User: The site on this putative DNA ligase from Caudoviricetes is rich in acidic side chains, with tyrosines set among them. How does an antibody Fv pair those charges while covering the rings?
The target is: MSVTIVSVYLKTESGDGYLFTYDRVESVDEFVELVEKDLGDELAYVYSIDLNAMYTRTETYEYADALQKRINEMADDE
The starting Fv is: VH: EVQLVQSGAEVKKPGESLKISCKGSGYTSSRIIIGWVRQMPGKGLEWMGIILFKSGKTRYSPSFQGQVTISADKSITTAYLQWSSLKASDTAMYYCARRRYPIPYIRADLWGQGTLVTVSS VL: DIVMTQTPLSSPVTLGQPASISCRSSQSLENFYGQRLLSWLQQRPGQPPRLLIYEASKRASGVPDRFSGSGAGTDFTLKISRVEAEDVGVYYCMQHYDSQSTFGGGTKVEIK

In silico complex, binder last:
């Protein structure tokens, strides 16, 4: 079993900060789903992502990039 | 045509209340962010605060916290800036600006035409 | 608060000559991805501000290529390669690293 601890600090445009720590995250998609479940509609207002994954810097960027992609998708301005 | 259209100029006396508006048109997002900017005569730009249309949440710059109220009516895509008791020092041009989401980090890409507020005895 | 310090206060320029405006922030404006969250605005006399440059160096739509932005960390520069009469006005840097944005004090560009 691969165990990944992902800690993310998110700031939203209202000035609120959110610190989430996830244990046993097995994929980037799972991480994005967990964050969206916890933050809901406020995810669309995130302007700052500070993320630390325990195991590799490459995984850290992959997780941050996936979360940013979801934020972009939620920006439904079309 | 994407626009922010502000309400007309105001001439007021100290102690009066005032609510000015900023109406957006030509875009469809419910997740817009509108900010208010003050420019005192002959002076620079000062960021007053923002409102997140979807949630109704606001954030004020410290010097404006408690001095004004920012609100919105998302059914008509309109943001408001409101004083309960105007002071002569509130005489200024007030702009609204749209702040995009952080992608591609374009902030204040659309500006209203300005609302001149004059407060004098 | 992130303090933005802009120099010079005034920049009188002969038509066709370059102008250079400096902006310094009290902290780095680079985010997790290395994006530089600094914008430049132009305010012509009697007009609302307009966006010229975003992400330190990217020109907004419709902005002539004589306008260029550069810089990193805490030090940023706006350059106008050949000043034209329509470039008269006040130029502001603005940080959006934080949701509480702040402006520089402005630089007046004028024809001498």
């Amino acid at each position: 079993m691969s165990v990944t601890i992902v800690s993310v600090y998110l700031k939203t445009e209202s000035g609120d900060g959110y610190l989430f720590t996830y244990d046993r995250v097995e994929s980037v998609d799972e991480f994005v789903e967990l964050v969206e479940k916890d933050l809901g509609d406020e995810l669309a207002y995130v302007y700052s992502i500070d993320l630390n994954a325990m195991y590799t810097r490459t995984e850290t960027y992959e997780y941050a990039d996936a979360l940013q992609k979801r934020i972009n998708e939620m920006a439904d301005d079309e | 045509e994407v626009q922010l259209v502000q309400s007309g100029a105001e001439v007021k006396k100290p102690g009066e209340s005032l609510k000015i508006s900023c109406k957006g048109s030509g875009y469809t997002s419910s997740r817009i962010i509108i900010g208010w900017v003050r420019q005192m005569p002959g002076k620079g730009l000062e960021w007053m605060g923002i409102i997140l249309f979807k949630s109704g949440k606001t954030r004020y710059s410290p010097s404006f916290q408690g001095q004004v109220t920012i609100s919105a009516d998302k059914s008509i895509t309109t943001a408001y800036l409101q004083w309960s008791s105007l002071k002569a020092s509130d005489t200024a041009m007030y702009y609204c600006a749209r702040r995009r989401y952080p992608i591609p980090y374009i902030r204040a890409d659309l500006w209203g035409q300005g609302t001149l507020v004059t407060v004098s005895s | 608060d992130i303090v933005m310090t802009q120099t010079p206060l005034s920049s009188p320029v002969t038509l066709g000559q370059p102008a250079s405006i400096s902006c310094r922030s009290s902290q780095s404006l680079e985010n997790f991805y290395g994006q530089r969250l600094l914008s430049w605005l132009q305010q012509r006399p009697g007009q609302p501000p307009r966006l010229l440059i975003y992400e330190a160096s990217k020109r907004a739509s419709g902005v002539p290529d004589r306008f260029s932005g550069s810089g990193a960390g805490t030090d940023f520069t706006l350059k106008i390669s050949r000043v034209e009469a329509e470039d008269v006005g006040v130029y502001y840097c603005m940080q959006h690293y934080d949701s509480q944005s702040t402006f520089g004090g402005g630089t007046k560009v004028e024809i001498k």

Expert: Burying a carboxylate costs it its water, so it generally needs a positive charge or hydrogen-bond donor in return, while a ring needs a close-fitting surface. Every structure and binding outcome here comes from prediction rather than measurement. Binder residues are marked heavy or light, the rest belong to the target, and numbering runs sequentially along each chain.

User: Identify the impact of heavy L52→W and heavy F53→H on binding strength.

Expert: Predicted binding strength decreases. In CDR-H2, heavy L52 rests against target E13, S14 and Y45, while heavy F53 only grazes Y45. The candidate has no reliable pose. Tryptophan may be too bulky for the leucine's place, though the histidine could also contribute.

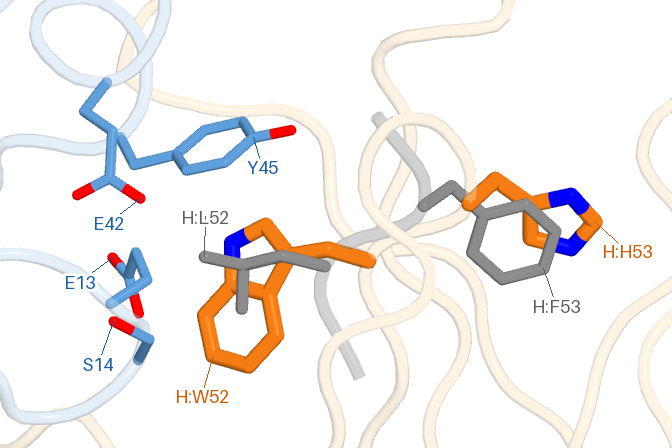
Heavy L52→W and F53→H near target E13, S14, E42 and Y45, with old side chains gray, new ones orange and target residues blue. Dashes in these pictures mark polar contacts in a single prediction; the discussion ignores those that don't recur across predictions.

User: Is binding better after heavy R100→Y and light F32→V, or not?

Expert: Not better; it is predicted to be about unchanged, so the parent sequence stays. Heavy position 100 has no lasting contact either way. In CDR-L1, valine gives up the ring's packing against target T60, Y61 and A64. The pose shifts, heavy R31 changes partners and heavy I32 gains a backbone hydrogen bond to target Y45, which may offset the loss.

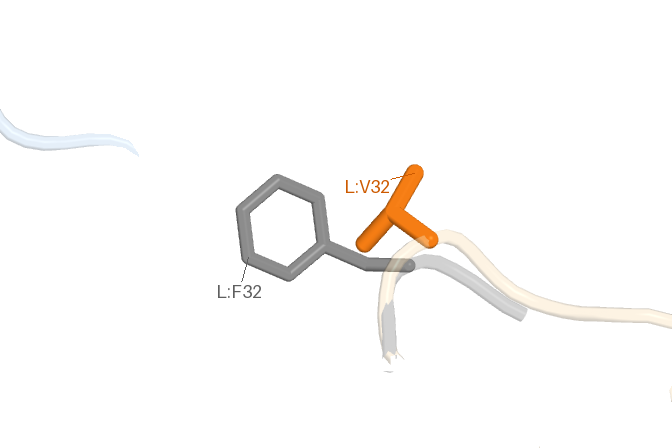
Light F32→V, with the old binder laid onto the new pose.

User: Do heavy L52→F and heavy T58→S leave binding unchanged?

Expert: No, predicted binding goes down, and the complex cannot be placed with confidence. Heavy T58 only brushes target S14, so suspicion falls on heavy position 52, where a rigid ring may fit poorly against E13, S14 and Y45.

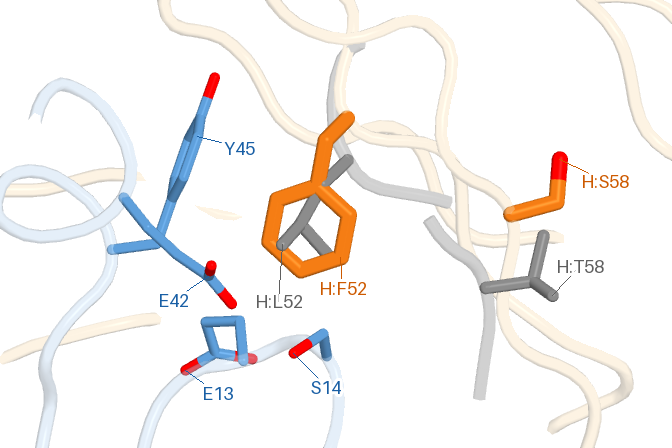
Heavy L52→F and T58→S near target E13, S14, E42 and Y45.

User: Weaker or stronger: the binder with heavy R31→K and heavy L52→V?

Expert: Weaker, by prediction, with an uncertain pose. Heavy R31 in CDR-H1 forms a salt bridge with target D41, lies against A44 and Y45, and hydrogen-bonds to the M74 backbone. Lysine keeps the charge but lacks arginine's broad array of donors, and valine has less reach than leucine. Either could be responsible.

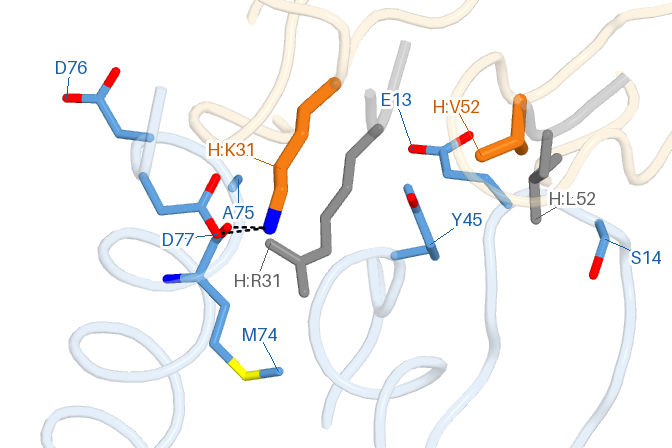
Heavy R31→K and L52→V near target E13, S14, Y45 and M74 through D77.

User: Describe how the candidate with heavy S55→H and heavy Y105→M binds compared with the parent sequence.

Expert: It is predicted to bind much as the parent does and is not kept. Where serine skims target E42 and Y45, histidine hydrogen-bonds to the first and leans on the second. In CDR-H3, methionine loses the tyrosine's faint touch on target Y47 and Q68, and light F32 also leaves target T60. The gains and losses may cancel.

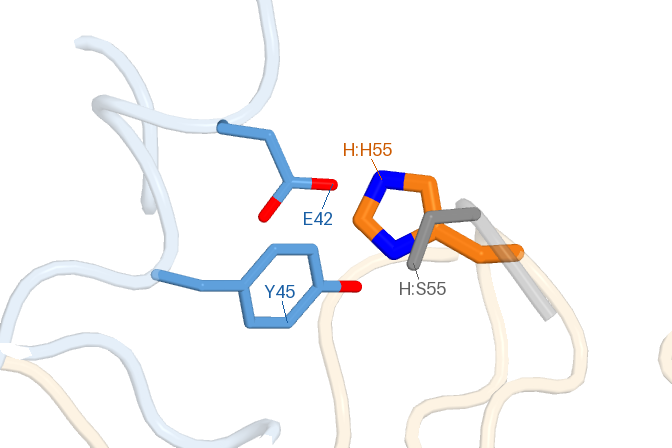
Heavy S55→H beside target E42 and Y45.

User: Suppose heavy K54→N and light S99→G are introduced. What happens to binding?

Expert: Little change is expected, and the parent sequence stands. Asparagine keeps the lysine's packing and backbone hydrogen bond with target Y45 and adds a hydrogen bond to D41. In CDR-L3, glycine loses the serine's hydrogen bonds and most of its contact with target E13 and Y47, so this may be an even trade.

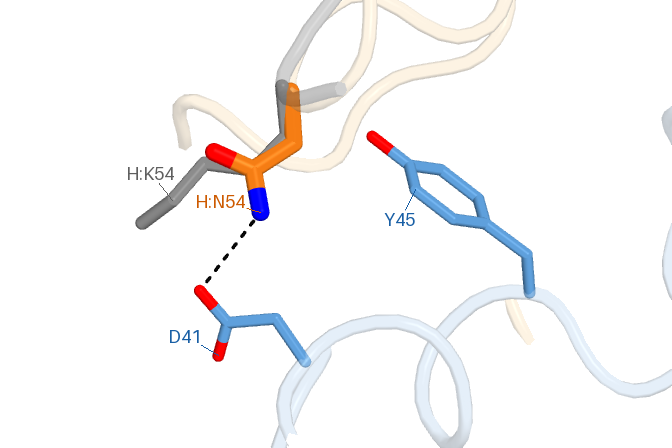
Heavy K54→N beside target D41 and Y45.

User: Identify the impact of heavy L52→I and heavy Y105→K.

Expert: Predicted binding strength increases, and this becomes the parent sequence. Isoleucine meets the same target E13, S14 and Y45 with the same volume but different branching. Heavy K105 hardly reaches target Y47, though its charge may suit the acidic surface. Elsewhere, heavy K54 settles against target D41, and light Y33 against target D65 and Q68. The contacts do not single out either mutation.

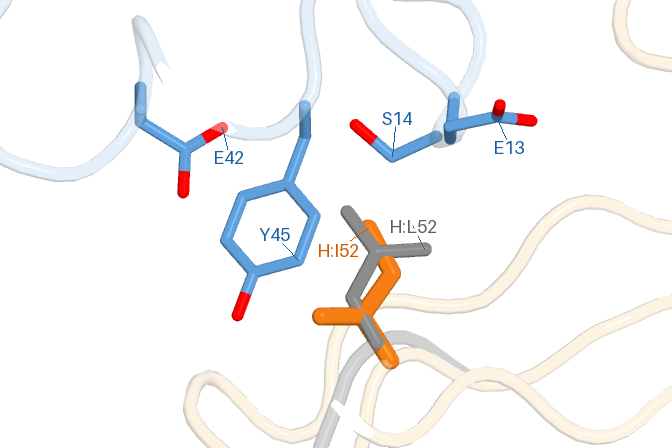
Heavy L52→I near target E13, S14, E42 and Y45.

User: Is binding better after heavy S55→Y, heavy R99→Y and heavy R107→N, or not?

Expert: Not. It is predicted to be worse. Heavy Y55 gains packing against target E42 and Y45 and a hydrogen bond to the E42 backbone. However, both CDR-H3 arginines form salt bridges with target E13, and their neutral replacements make no stable contact. Depriving that carboxylate of its partners probably outweighs the gain.

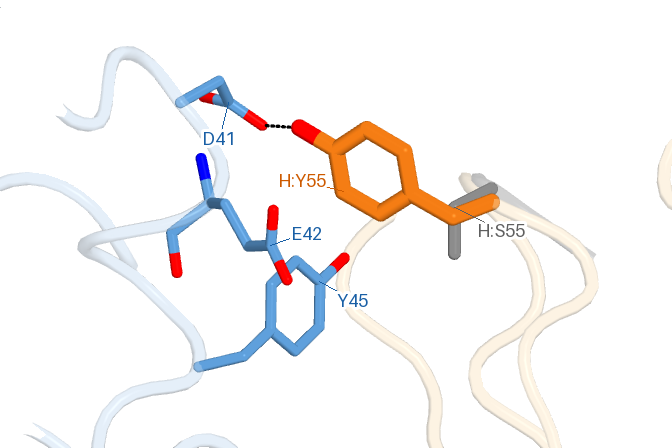
Heavy S55→Y near target D41, E42 and Y45.

User: Do heavy T28→Y and heavy R31→D leave binding unchanged?

Expert: No, predicted binding goes down sharply, and no dependable pose emerges. Heavy T28 has no lasting contact in this parent, whereas heavy R31 pairs with target D41 and touches A44, Y45 and M74. Aspartate shortens that side chain and reverses its charge beside an acid, making it the likelier cause.

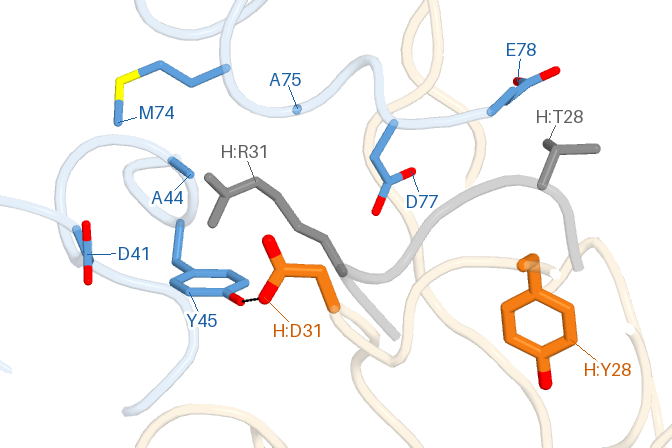
Heavy R31→D and T28→Y near target D41, A44, Y45, M74 and E78.

User: Weaker or stronger: heavy I52→H, heavy K54→H and light D98→I?

Expert: Much weaker in the prediction, with the pose unresolved. A polar ring replaces the aliphatic contact with target E13, S14 and Y45. Mostly neutral histidine is a poor substitute in heavy K54's salt bridge to target D41, and isoleucine cannot reproduce light D98's hydrogen bond to target Y47. Their shares of the loss cannot be separated.

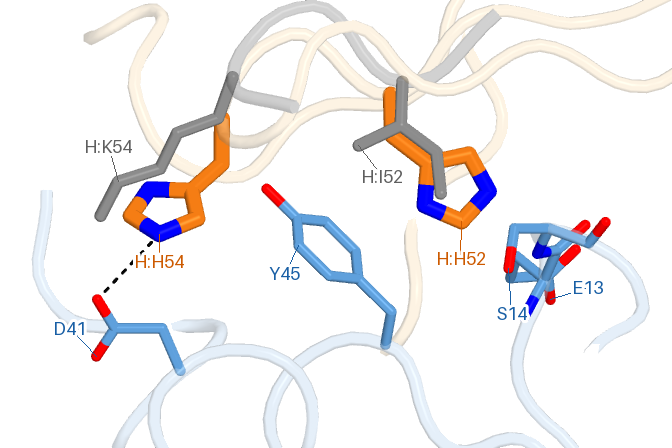
Heavy I52→H and K54→H near target E13, S14, D41 and Y45.

User: Describe how the candidate with light Y33→I and light D98→F compares with the parent sequence.

Expert: It is predicted to bind far more weakly and has no trustworthy pose. Light Y33 lies along the target helix at A64, D65 and Q68 and hydrogen-bonds to its backbone. Isoleucine probably covers that stretch less well, while phenylalanine puts nonpolar bulk where light D98 hydrogen-bonds to target Y47.

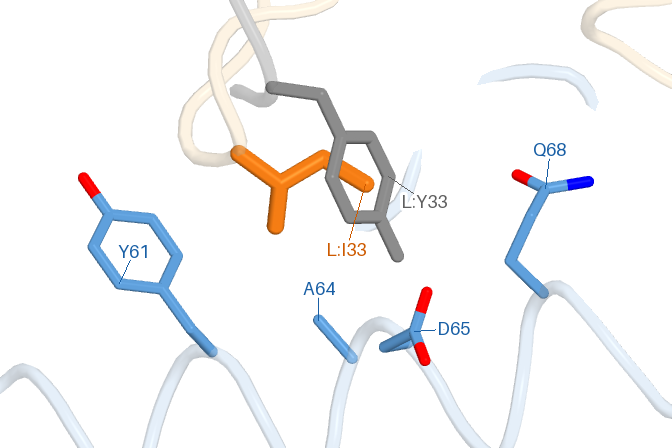
Light Y33→I near target Y61, A64, D65 and Q68.

User: Suppose heavy I33→N, heavy Y101→R and heavy I106→Y are introduced. What happens?

Expert: Binding is predicted to improve greatly, and all three enter the parent sequence. In CDR-H1, asparagine replaces nonpolar contact with target E13 and Y45 by a hydrogen bond to E13. In CDR-H3, heavy Y101 touches only target A75, but arginine forms a salt bridge with E13, lies against Y45 and hydrogen-bonds to the A44 backbone. Heavy position 106, previously idle, now rests on target Y47 and hydrogen-bonds to its backbone.

The pose shifts too, with heavy R31 trading target D41 for D76. Better polar partners for E13 and fuller coverage of the target tyrosines plausibly explain the gain, but the credit belongs to the set.

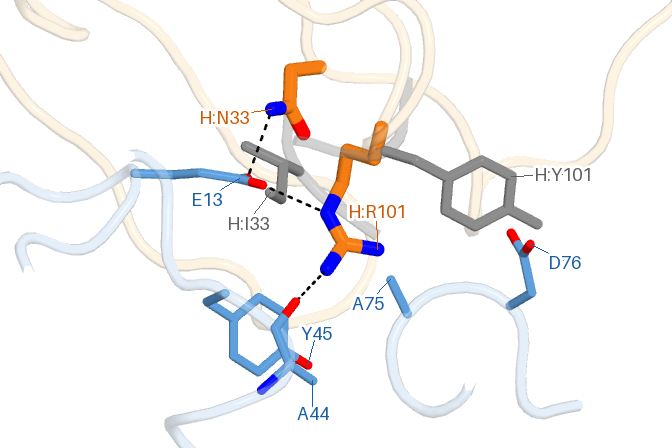
Heavy Y101→R and I33→N near target E13, A44, Y45, A75 and D76.

User: Identify the impact of heavy S55→N, heavy R101→Y and light H96→T.

Expert: Predicted binding strength decreases greatly. The restored tyrosine packs broadly over target E13 and A44 through Y47, with hydrogen bonds to the backbone, yet cannot form the E13 salt bridge. Heavy N55 loses the serine's contact with target Y45, and both light position 96 and heavy Y106 let go of target Y47. Extra packing apparently cannot make up for these losses.

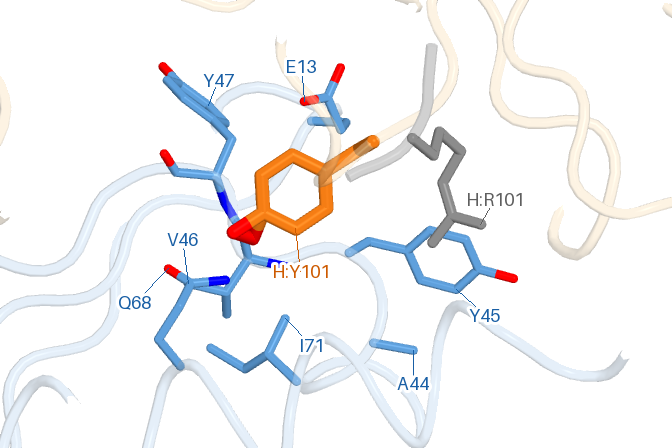
Heavy R101→Y near target E13, A44, Y45, V46 and Y47.

User: Is binding better after heavy P102→K and light S99→Q, or not?

Expert: Not. It is computed to be far worse, with no settled pose. Heavy P102 sits against target N72 and A75 and may hold CDR-H3 in shape, which flexible lysine would do less well. Light S99 fits against target E13 and Y47 and hydrogen-bonds to the E13 backbone. Since an earlier candidate tolerates glycine there, any harm from glutamine may come from crowding.

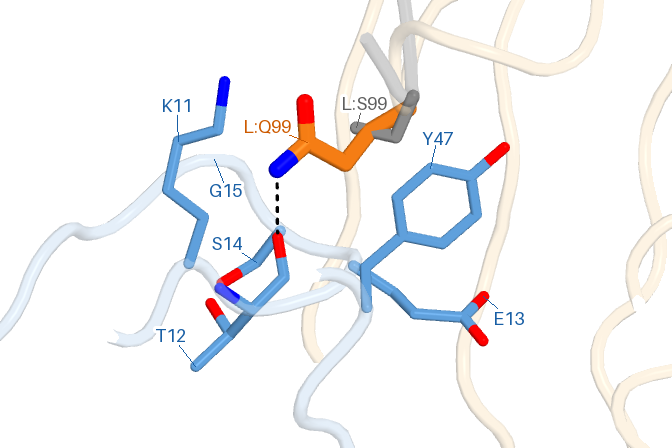
Light S99→Q near target K11 through G15 and Y47.

User: Do heavy T58→Q and light F32→D leave binding unchanged?

Expert: No, predicted binding falls steeply, and the pose is unreliable. Heavy T58 is marginal to target S14, but light F32 now nestles against target D50, L51, Y61 and A64. Aspartate removes the ring and would bring a negative charge near D50. That may be why it fares worse than valine, although the parent and accompanying mutation also differ.

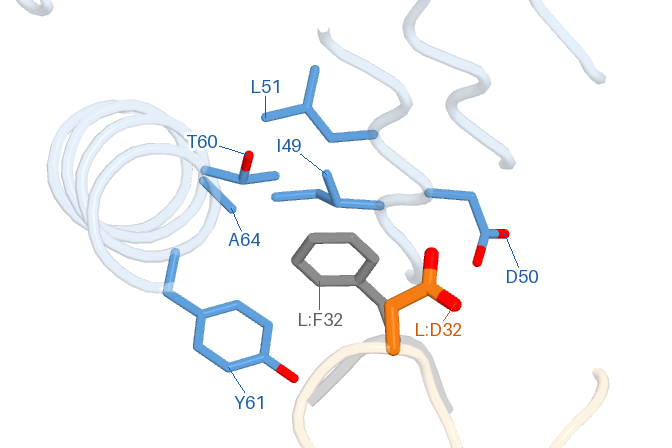
Light F32→D, laid onto the earlier design's pose, near target D50, L51, Y61 and A64.

User: Weaker or stronger: light Y33→F with light Y97→E?

Expert: Stronger, as modelled, and both are kept. Phenylalanine gives up the hydrogen bond to the target A64 backbone but extends its packing from A64 to I49 and D65, suggesting that the ring matters more than the hydroxyl. Light position 97 only grazes target Y47 before and after, so the contacts leave its role unexplained.

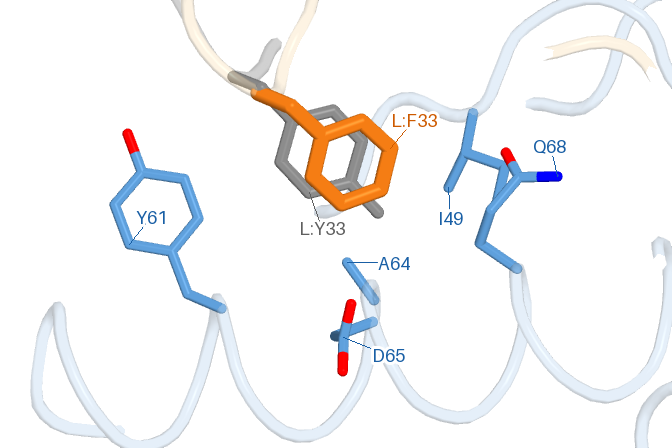
Light Y33→F near target I49, Y61, A64, D65 and Q68.

User: Which design is best overall?

Expert: That last candidate, with a confident modelled interface and far better predicted binding than the start. It carries heavy I33→N, L52→I, Y101→R, Y105→K and I106→Y, plus light Y33→F and Y97→E.
Its sequence is: VH: EVQLVQSGAEVKKPGESLKISCKGSGYTSSRINIGWVRQMPGKGLEWMGIIIFKSGKTRYSPSFQGQVTISADKSITTAYLQWSSLKASDTAMYYCARRRRPIPKYRADLWGQGTLVTVSS VL: DIVMTQTPLSSPVTLGQPASISCRSSQSLENFFGQRLLSWLQQRPGQPPRLLIYEASKRASGVPDRFSGSGAGTDFTLKISRVEAEDVGVYYCMQHEDSQSTFGGGTKVEIK

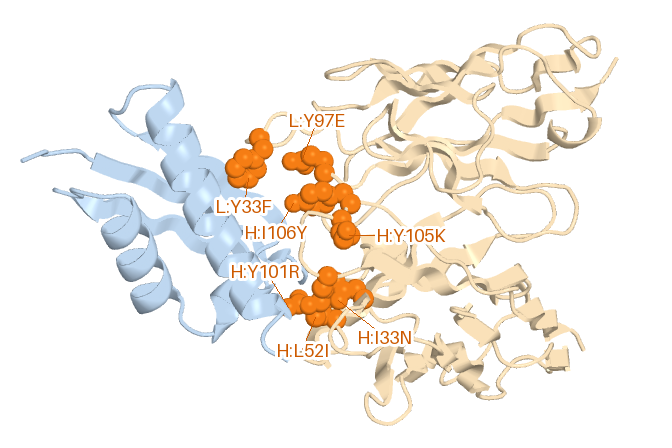
The whole final complex, with the target pale blue, the binder pale orange and side chains that differ from the start as orange spheres.

User: So what does this target want from a binder?

Expert: The predictions favor charged and polar partners for target E13, supplied by heavy R101 and heavy N33. Around them, heavy R31, K54 and K57 pair with target D76, E78 and E42, while light D98 meets target K11. They also favor a medium-sized aliphatic residue at heavy 52, tyrosine at heavy 106 against target Y47, and aromatic rings at light 32 and 33 along the helix bearing target A64. Proline at heavy 102 and a small residue at light 99 look worth keeping.

Because the mutations come in groups, the cautions are inferences. The predictions disfavor rings or a shorter side chain at heavy 52, acids at heavy 31 or light 32, and giving up a salt bridge to target E13 in exchange for more packing.